Designing an antibody Fv against an Xre/MbcA/ParS-like antitoxin protein

Target, an antitoxin Xre/MbcA/ParS-like toxin-binding domain-containing protein from Pseudomonadota: MSASNASPEQLLLRTQKVMNALDDWGLTGEQILAVLDFPSTERSRHLARYRKDTPFPDDEKVICRVTFLLGIIDALRTTYPRNLQMGARWMAEPHIRLKNRCPLQAMLEDGEQGVVAVLSELDCAYAWELSGSKIN

Starting antibody, heavy and light variable domains: VH: EVQLVESGGGLVQPGGSLRLSCAASGFTVSSYSIHWVRQAPGKGLEWVAYIRPSKGSTYYADSVKGRFTISADTSKNTAYLQMNSLRAEDTAVYYCARADPPPGGVAEYLLYWGQGTLVTVSS VL: DIQMTQSPSSLSASVGDRVTITCRASQSIIKHLAWYQQKPGKAPKLLIYSASSLQSGVPSRFSGSRSGTDFTLTISSLQPEDFATYYCQQNYDKPLTFGQGTKVEIK

The predicted pose of the binder on its target:
């Protein structure tokens, strides 16, 4: 049973949004497959359709990863609304709570738990950004 | 200083076997992916295989799959290419290389190369 | 597998010339293309990564560009030490694949 009530058009827009972000972050085709939790038999040459006219498959693992990735994309947009390159830099710079790895590396090495850890790191960074380093 | 040194090349008859070594210094082999790239005399570069020891991941070019095995020994900081059922078309200089992501990215490029070792398969 | 078609196979040029080498991918590889220089008897050396980013220590006369699946290496003013063979290589998907190479000869 699908957990999503999104229309086919909404699913395609979400798919394109995720693919654009993964490309902007500089992932290779095989890295994209790994981050999305596609089966090892899937080929990177098939990814082009997800940039164009095909929503991601209705696969529980893929849907879960897409949900977390959309959360990361939205948090980066909220944190860096005027500078998209700052979001990509954030994804590529080391973070202490990710064992001094960049968020992209954590996602590639730790799978779903890595993606969740990255989202959690952004929730903290977002809260700090909104508070303006709030004074007691 | 990062260094890679290949050894184990030589002359071998068709159907024979040879093991190449890629001794690493200045870094821990388990922390990177190590690739083998070969170049037949007067020809271009051909990617052969890679290993990522931290994940136990390997991948082989179709031309060598089933005949070649890449491995690593972290205690010796060395990667190996075991080549079995050798053919004349396997004659090449074999390079090992360490793949690195550039600053600000995770996509990997072959940045550090050894000097190569010649394998000649001839009757 | 992703095929990389490189042209020309060889060229002759004089010191100071602008040299252009092209490489075409058989499918989209986004920007995941590298350029290597190889001198006789030596291992390849990385010049350009991510289609257009200059590797540290590489002279600024080298540049790379991308238009769709077409990639270009340019040497703005050829120097005597640039006499070499140049290879493009995609790292978008495995197996990693190289172009056939372009031999640059000094007239």
């Amino acid at each position: 049973m699908s957990a999503s009530n999104a229309s086919p058009e909404q699913l395609l827009l979400r798919t394109q949004k995720v693919m654009n972000a993964l490309d902007d972050w500089g992932l290779t085709g095989e890295q994209i497959l790994a981050v999305l939790d596609f089966p090892s038999t899937e080929r990177s040459r098939h990814l082009a359709r997800y940039r164009k006219d095909t929503p991601f498959p209705d696969d529980e693992k893929v849907i879960c990863r897409v949900t977390f990735l959309l959360g990361i994309i939205d948090a980066l947009r909220t944190t860096y609304p005027r500078n998209l390159q700052m979001g990509a830099r954030w994804m590529a710079e080391p973070h202490i709570r990710l064992k001094n790895r960049c968020p992209l590396q954590a996602m590639l090495e730790d799978g779903e738990q890595g993606v969740v850890a990255v989202l959690s790191e952004l929730d903290c960074a977002y809260a700090w950004e909104l508070s303006g380093s709030k004074i007691n | 200083e990062v260094q890679l040194v290949e050894s184990g090349g030589g002359l071998v008859q068709p159907g024979g076997s040879l093991r190449l070594s890629c001794a690493a210094s200045g870094f821990t082999v388990s922390s990177y992916s190590i690739h083998w790239v070969r170049q037949a005399p007067g020809k271009g570069l051909e990617w052969v295989a890679y290993i990522r020891p931290s994940k136990g991941s390997t991948y082989y070019a179709d031309s060598v799959k089933g005949r070649f095995t890449i491995s690593a020994d972290t205690s010796k900081n060395t990667a190996y290419l075991q080549m079995n059922s050798l053919r004349a078309e396997d004659t090449a200089v074999y390079y090992c290389a360490r793949a690195d992501p550039p600053p600000g990215g995770v996509a990997e490029y072959l940045l550090y190369w050894g000097q190569g070792t010649l394998v000649t398969v001839s009757s | 597998d992703i095929q990389m078609t490189q042209s020309p196979s060889s060229l002759s040029a004089s010191v100071g010339d602008r040299v252009t080498i092209t490489c075409r991918a058989s499918q989209s590889i986004i920007k995941h293309l590298a350029w290597y220089q190889q001198k006789p008897g030596k291992a390849p050396k990385l010049l350009i990564y991510s289609a257009s980013s200059l590797q540290s220590g590489v002279p600024s006369r080298f540049s790379g560009s991308r238009s769709g699946t077409d990639f270009t290496l340019t040497i703005s003013s050829l120097q005597p030490e640039d006499f070499a063979t140049y290879y493009c290589q995609q790292n978008y998907d495995k197996p990693l694949t190289f172009g056939q190479g372009t031999k640059v000869e000094i007239k």

Residues are numbered sequentially along each chain, without an antibody numbering scheme. All structures and outcomes here are computed predictions, not laboratory measurements.

The site combines helices and loops. Light His32 and Tyr92 lie against the target stretch from Gly26 to Gly29 and hydrogen bond to its backbone. Nearby, light Lys94 forms a salt bridge with target Glu30, light Asp93 hydrogen bonds to target Ser44, and light Gln27 rests on target Arg45. Heavy Val106 sits against target Leu104 and Leu108, while heavy Lys55 hydrogen bonds to the backbone of target Leu108 and Glu109.

Each candidate is made from the baseline, the best design so far, and compared with it.

1. What does light Pro95Gln do? The proline, in CDR-L3, has no lasting contact with the target. Prediction: the candidate scores above the starting design and becomes the baseline. Gln95 only grazes target Arg43, but light Asp93 gains a salbridge to that arginine, while light Lys94 loses its bridge to target Glu30. Proline restricts the backbone, so replacing it may let the loop settle differently against the target.

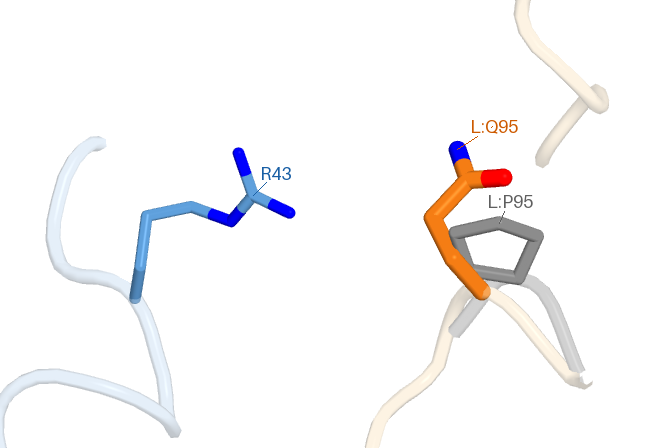
Light Pro95Gln beside target Arg43, with the old side chain in gray, the new one in orange and the target in blue. Each close-up shows one of several predicted models, with close polar atoms joined by dashes; the discussion ignores those that don't recur across predictions.

2. How does heavy Val106Leu fare? This CDR-H3 valine nestles against target Leu104, Gln105 and Leu108, and its backbone hydrogen bonds to target Gln31. Prediction: a large loss, so valine stays. The antibody can no longer be placed reliably on the target, leaving no new contacts to inspect. Both side chains are hydrophobic, which suggests that shape matters here: the longer leucine may not fit where the compact, beta-branched valine does.

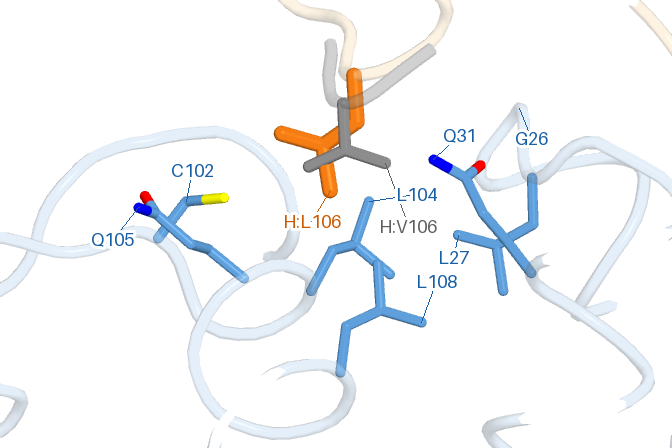
Heavy Val106Leu among target residues including Gln31, Leu104, Gln105 and Leu108.

3. What follows from light Ile30Phe? The isoleucine, in CDR-L1, leans on target Asp23 and Arg51. Prediction: the candidate scores about level with the baseline, which keeps isoleucine. Phenylalanine lies against the same residues. Elsewhere, heavy Lys55 settles against target Glu109, and light Lys94 gains a hydrogen bond to the backbone of target Ser40. These additions bring no clear advantage, and the charged surface beside light position 30 may offer little reward for a larger hydrophobic group.

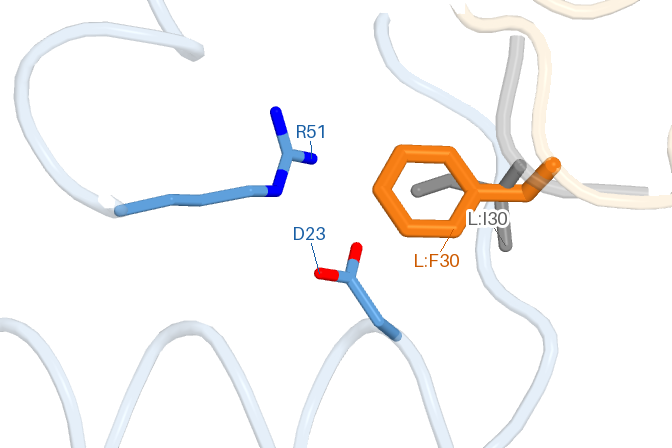
Light Ile30Phe with target Asp23 and Arg51.

4. What is the effect of light Asn91Ser? This CDR-L3 asparagine only brushes target Thr28. Prediction: the change is expected to diminish binding and is dropped. Serine brushes Thr28 too, so the target contacts do not explain the loss. Perhaps the size and polar amide of asparagine help hold the antibody's own loop in shape.

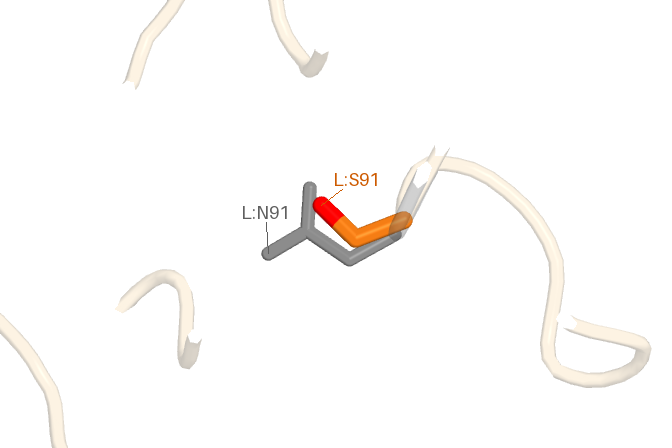
Light Asn91Ser, with no target residue near enough to be drawn.

5. Where does light His32Tyr rank? The CDR-L1 histidine lies along target Gly26, Leu27 and Thr28 and hydrogen bonds to the Leu27 backbone. Prediction: the candidate scores far below the baseline, and histidine is kept. No dependable bound arrangement emerges. Tyrosine can donate a hydrogen bond, but its hydroxyl sits much farther out than a histidine ring nitrogen, so it probably cannot make the same bond in the same space.

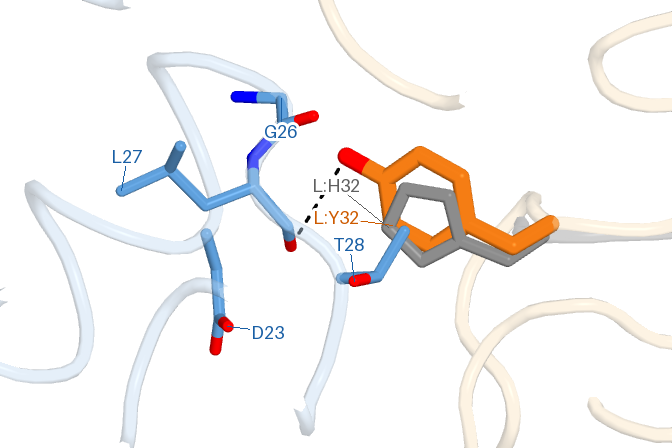
Light His32Tyr with target Asp23, Gly26, Leu27 and Thr28.

6. What happens with light Asp93Arg? In the baseline, this CDR-L3 aspartate forms a salt bridge with target Arg43 and a hydrogen bond with target Ser44. Prediction: the candidate is a much poorer predicted binder and is set aside. Its position on the target is uncertain. Reversing the charge would remove the salt bridge and bring a long, positive side chain near target Arg43 and Arg45, making repulsion a likely contributor.

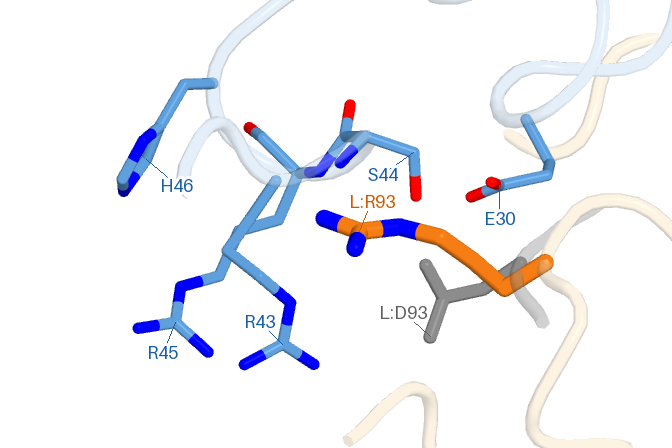
Light Asp93Arg laid onto the baseline pose, with target Glu30, Arg43, Ser44, Arg45 and His46.

7. How does light His32Leu compare? The histidine again starts out against target Gly26 to Thr28, bonded to the Leu27 backbone. Prediction: this change is expected to diminish binding sharply, and the baseline stands. The modelled complex is too uncertain to read. Leucine is fairly close to histidine in size but has neither a flat ring nor a polar group, so filling the space seems not to be enough.

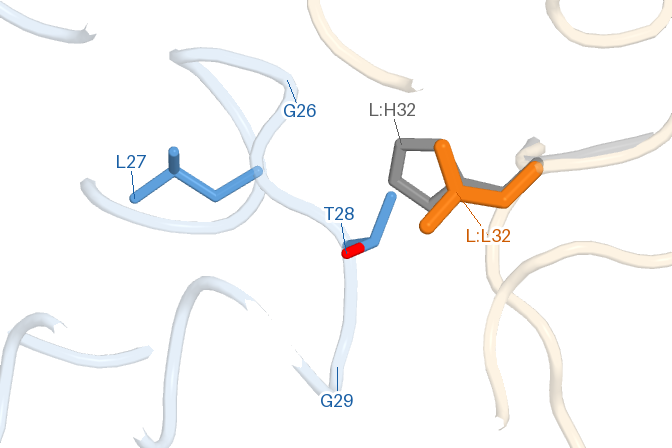
Light His32Leu overlaid on the baseline pose, with target Gly26, Leu27, Thr28 and Gly29.

8. What comes of light Asn91Tyr? The asparagine makes only glancing contact with target Thr28. Prediction: a large loss, and asparagine remains. The candidate finds no convincing placement. A bulky ring may crowd the neighboring loops that meet the target. Since the smaller serine also scores below asparagine, this position appears to need a particular fit within the antibody, despite touching the target so little.

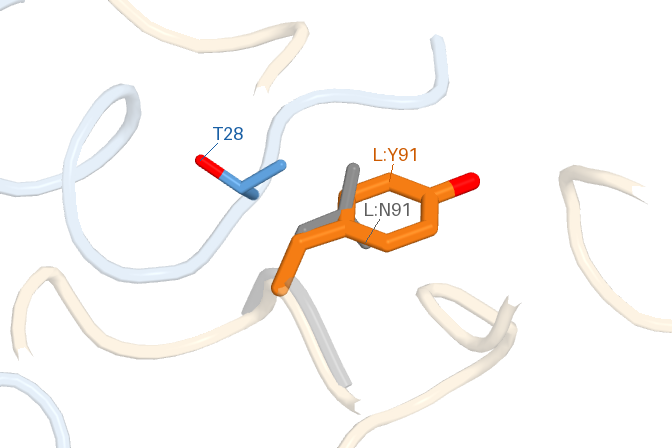
Light Asn91Tyr placed on the baseline pose, beside target Thr28.

9. What does light Tyr92Thr do? This CDR-L3 tyrosine covers target Thr28, Gly29 and Ser44 and hydrogen bonds to target Arg51. Its backbone also hydrogen bonds to the backbone of target Gly29 and Glu30. Prediction: the candidate scores far below the baseline and is not kept. Its contacts cannot be assigned with confidence. Threonine retains a hydroxyl, but is probably too short to reach Arg51 or to replace the broad surface of the ring.

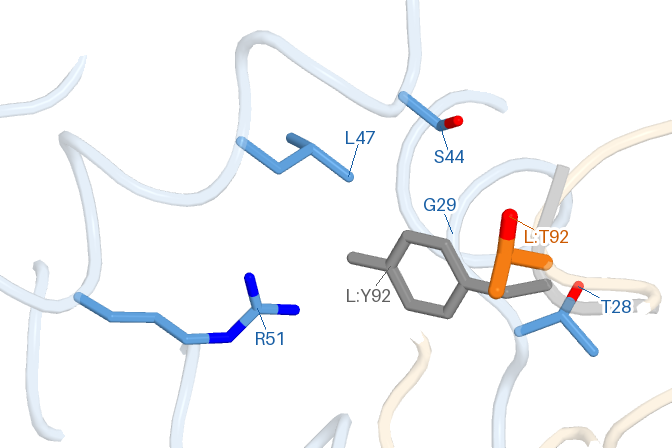
Light Tyr92Thr laid onto the baseline pose, with target Thr28, Gly29, Ser44, Leu47 and Arg51.

10. How does light Tyr92Val fare? The same tyrosine spans the target from the Thr28 to Glu30 stretch across to Ser44 and Arg51. Prediction: valine makes a much poorer predicted binder, so tyrosine stays. Again no trustworthy complex appears. Valine and threonine are both short and beta-branched, one nonpolar and the other polar. Their shared result points to a need for tyrosine's reach, though it does not separate the role of the ring from that of its hydroxyl.

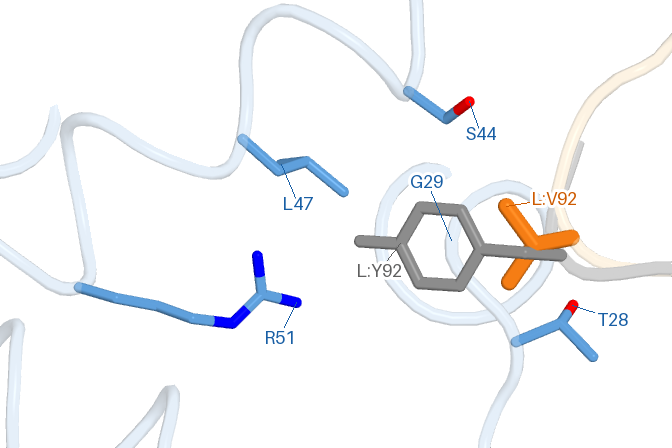
Light Tyr92Val overlaid on the baseline pose, with target Thr28, Gly29, Ser44, Leu47 and Arg51.

11. What is the effect of heavy Tyr59Arg? This CDR-H2 tyrosine just skims target Glu30. Prediction: the candidate scores below the baseline, and the change is discarded. Arginine also just skims Glu30 and forms no salt bridge, although heavy Lys55 gains contact with target Glu109. The contacts leave the loss unexplained. One possibility is that the ring supports nearby antibody loops, and that a positive charge merely near Glu30 cannot compensate.

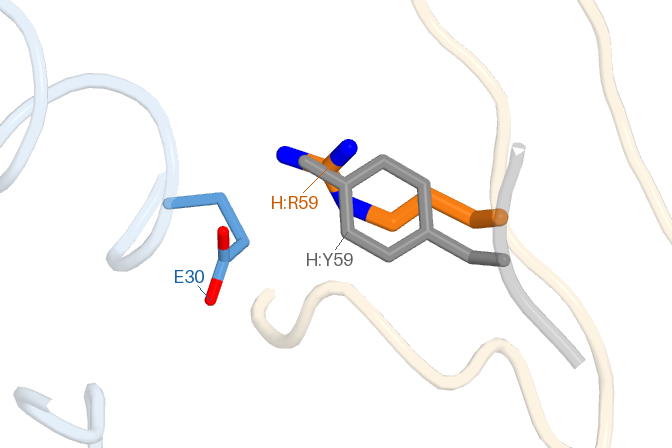
Heavy Tyr59Arg with target Glu30.

12. Where does light His32Phe rank? The histidine rests on target Gly26, Leu27 and Thr28, with its hydrogen bond to the Leu27 backbone. Prediction: a large loss, leaving the baseline as it is. No reliable binding geometry is found. Phenylalanine offers a flat ring but no side-chain hydrogen bond. Taken with tyrosine and leucine, it suggests that this spot needs histidine's combination of a small ring and a well-placed polar nitrogen.

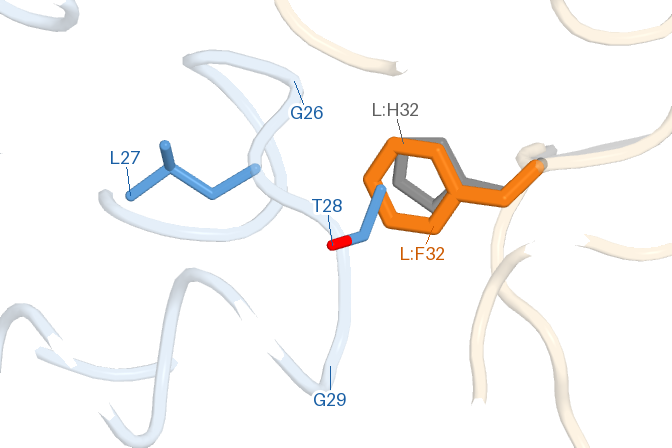
Light His32Phe placed on the baseline pose, with target Gly26, Leu27, Thr28 and Gly29.

13. What happens with light Ile30Thr? The isoleucine sits against target Asp23 and Arg51. Prediction: essentially no change, and the baseline keeps isoleucine. Threonine touches both residues only lightly, while light His32 gains a hydrogen bond to the backbone of target Gly26. With a larger and a smaller replacement both scoring about level, close packing here seems to matter little.

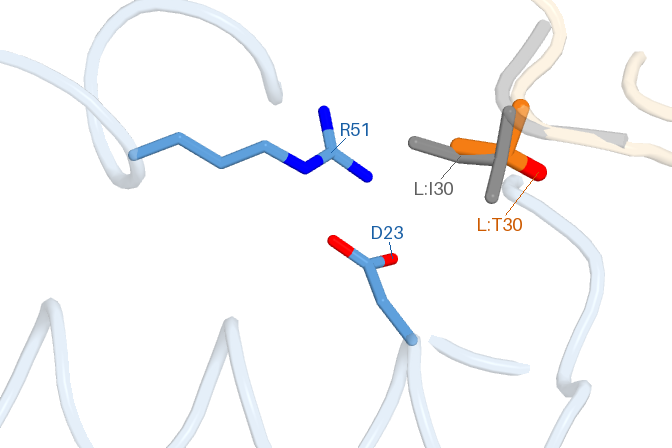
Light Ile30Thr with target Asp23 and Arg51.

14. What follows from light Lys94Arg? In the baseline, this CDR-L3 lysine lies against target Glu30 without forming a salt bridge. Prediction: the change is expected to boost binding and is carried forward. Arg94 keeps that contact, forms a salt bridge with Glu30 and hydrogen bonds to it through its own backbone. It also hydrogen bonds to the backbone of target Ser40 and Glu42, and light Asp1, in the framework, gains a salt bridge with target Arg43. Arginine's broad guanidinium group can serve several acceptors at once, which probably outweighs its closeness to the positive Arg43.

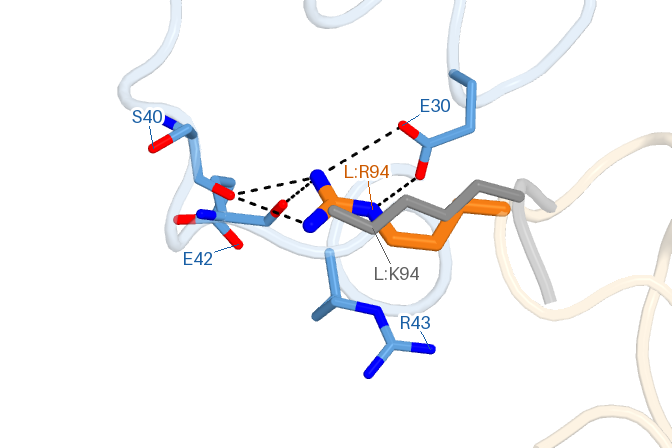
Light Lys94Arg with target Glu30, Ser40, Glu42 and Arg43.

The best design overall carries light Lys94Arg/Pro95Gln and an unchanged heavy chain. It scores far above the starting design, and its interface is predicted with confidence.

Final sequences: VH: EVQLVESGGGLVQPGGSLRLSCAASGFTVSSYSIHWVRQAPGKGLEWVAYIRPSKGSTYYADSVKGRFTISADTSKNTAYLQMNSLRAEDTAVYYCARADPPPGGVAEYLLYWGQGTLVTVSS VL: DIQMTQSPSSLSASVGDRVTITCRASQSIIKHLAWYQQKPGKAPKLLIYSASSLQSGVPSRFSGSRSGTDFTLTISSLQPEDFATYYCQQNYDRQLTFGQGTKVEIK

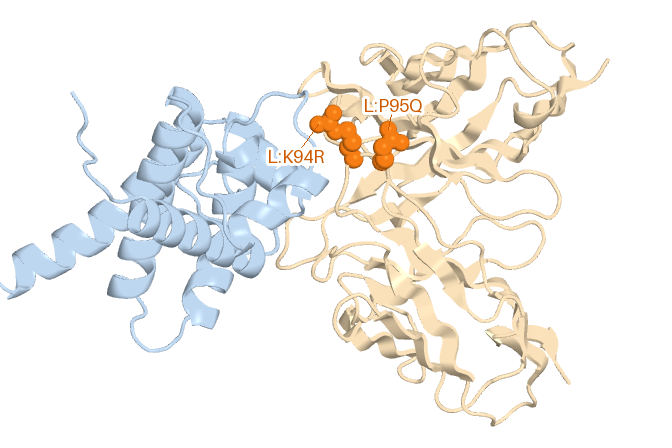
The whole final complex, with the target in pale blue, the antibody in pale orange and the side chains of light Lys94Arg/Pro95Gln as orange spheres.

Against this target, the predictions favor a close fit to the backbone from target Gly26 to Glu30. Light position 32 calls for histidine's small polar ring, and light position 92 for a tyrosine that reaches target Arg51. On the patch formed by target Leu104 and Leu108, compact valine is strongly preferred to leucine at heavy position 106. Heavy Lys55, light Gln27 and light Asp1 also contact the target, but no candidate tests their importance.

Around target Glu30 and Arg43, the predictions favor complementary charges in CDR-L3: light Asp93 for the arginine, and light Arg94 for the glutamate and the nearby loop backbone. Glutamine is preferred to proline at light position 95, and Arg94 is tested only alongside it. Light position 30 is tolerant, accepting isoleucine, phenylalanine or threonine.

The changes to avoid are a positive charge at light position 93, short branched residues at light position 92, and leucine or larger rings at light position 32. The predictions also favor keeping light Asn91 and heavy Tyr59, since a residue that scarcely meets the target is not necessarily free to change.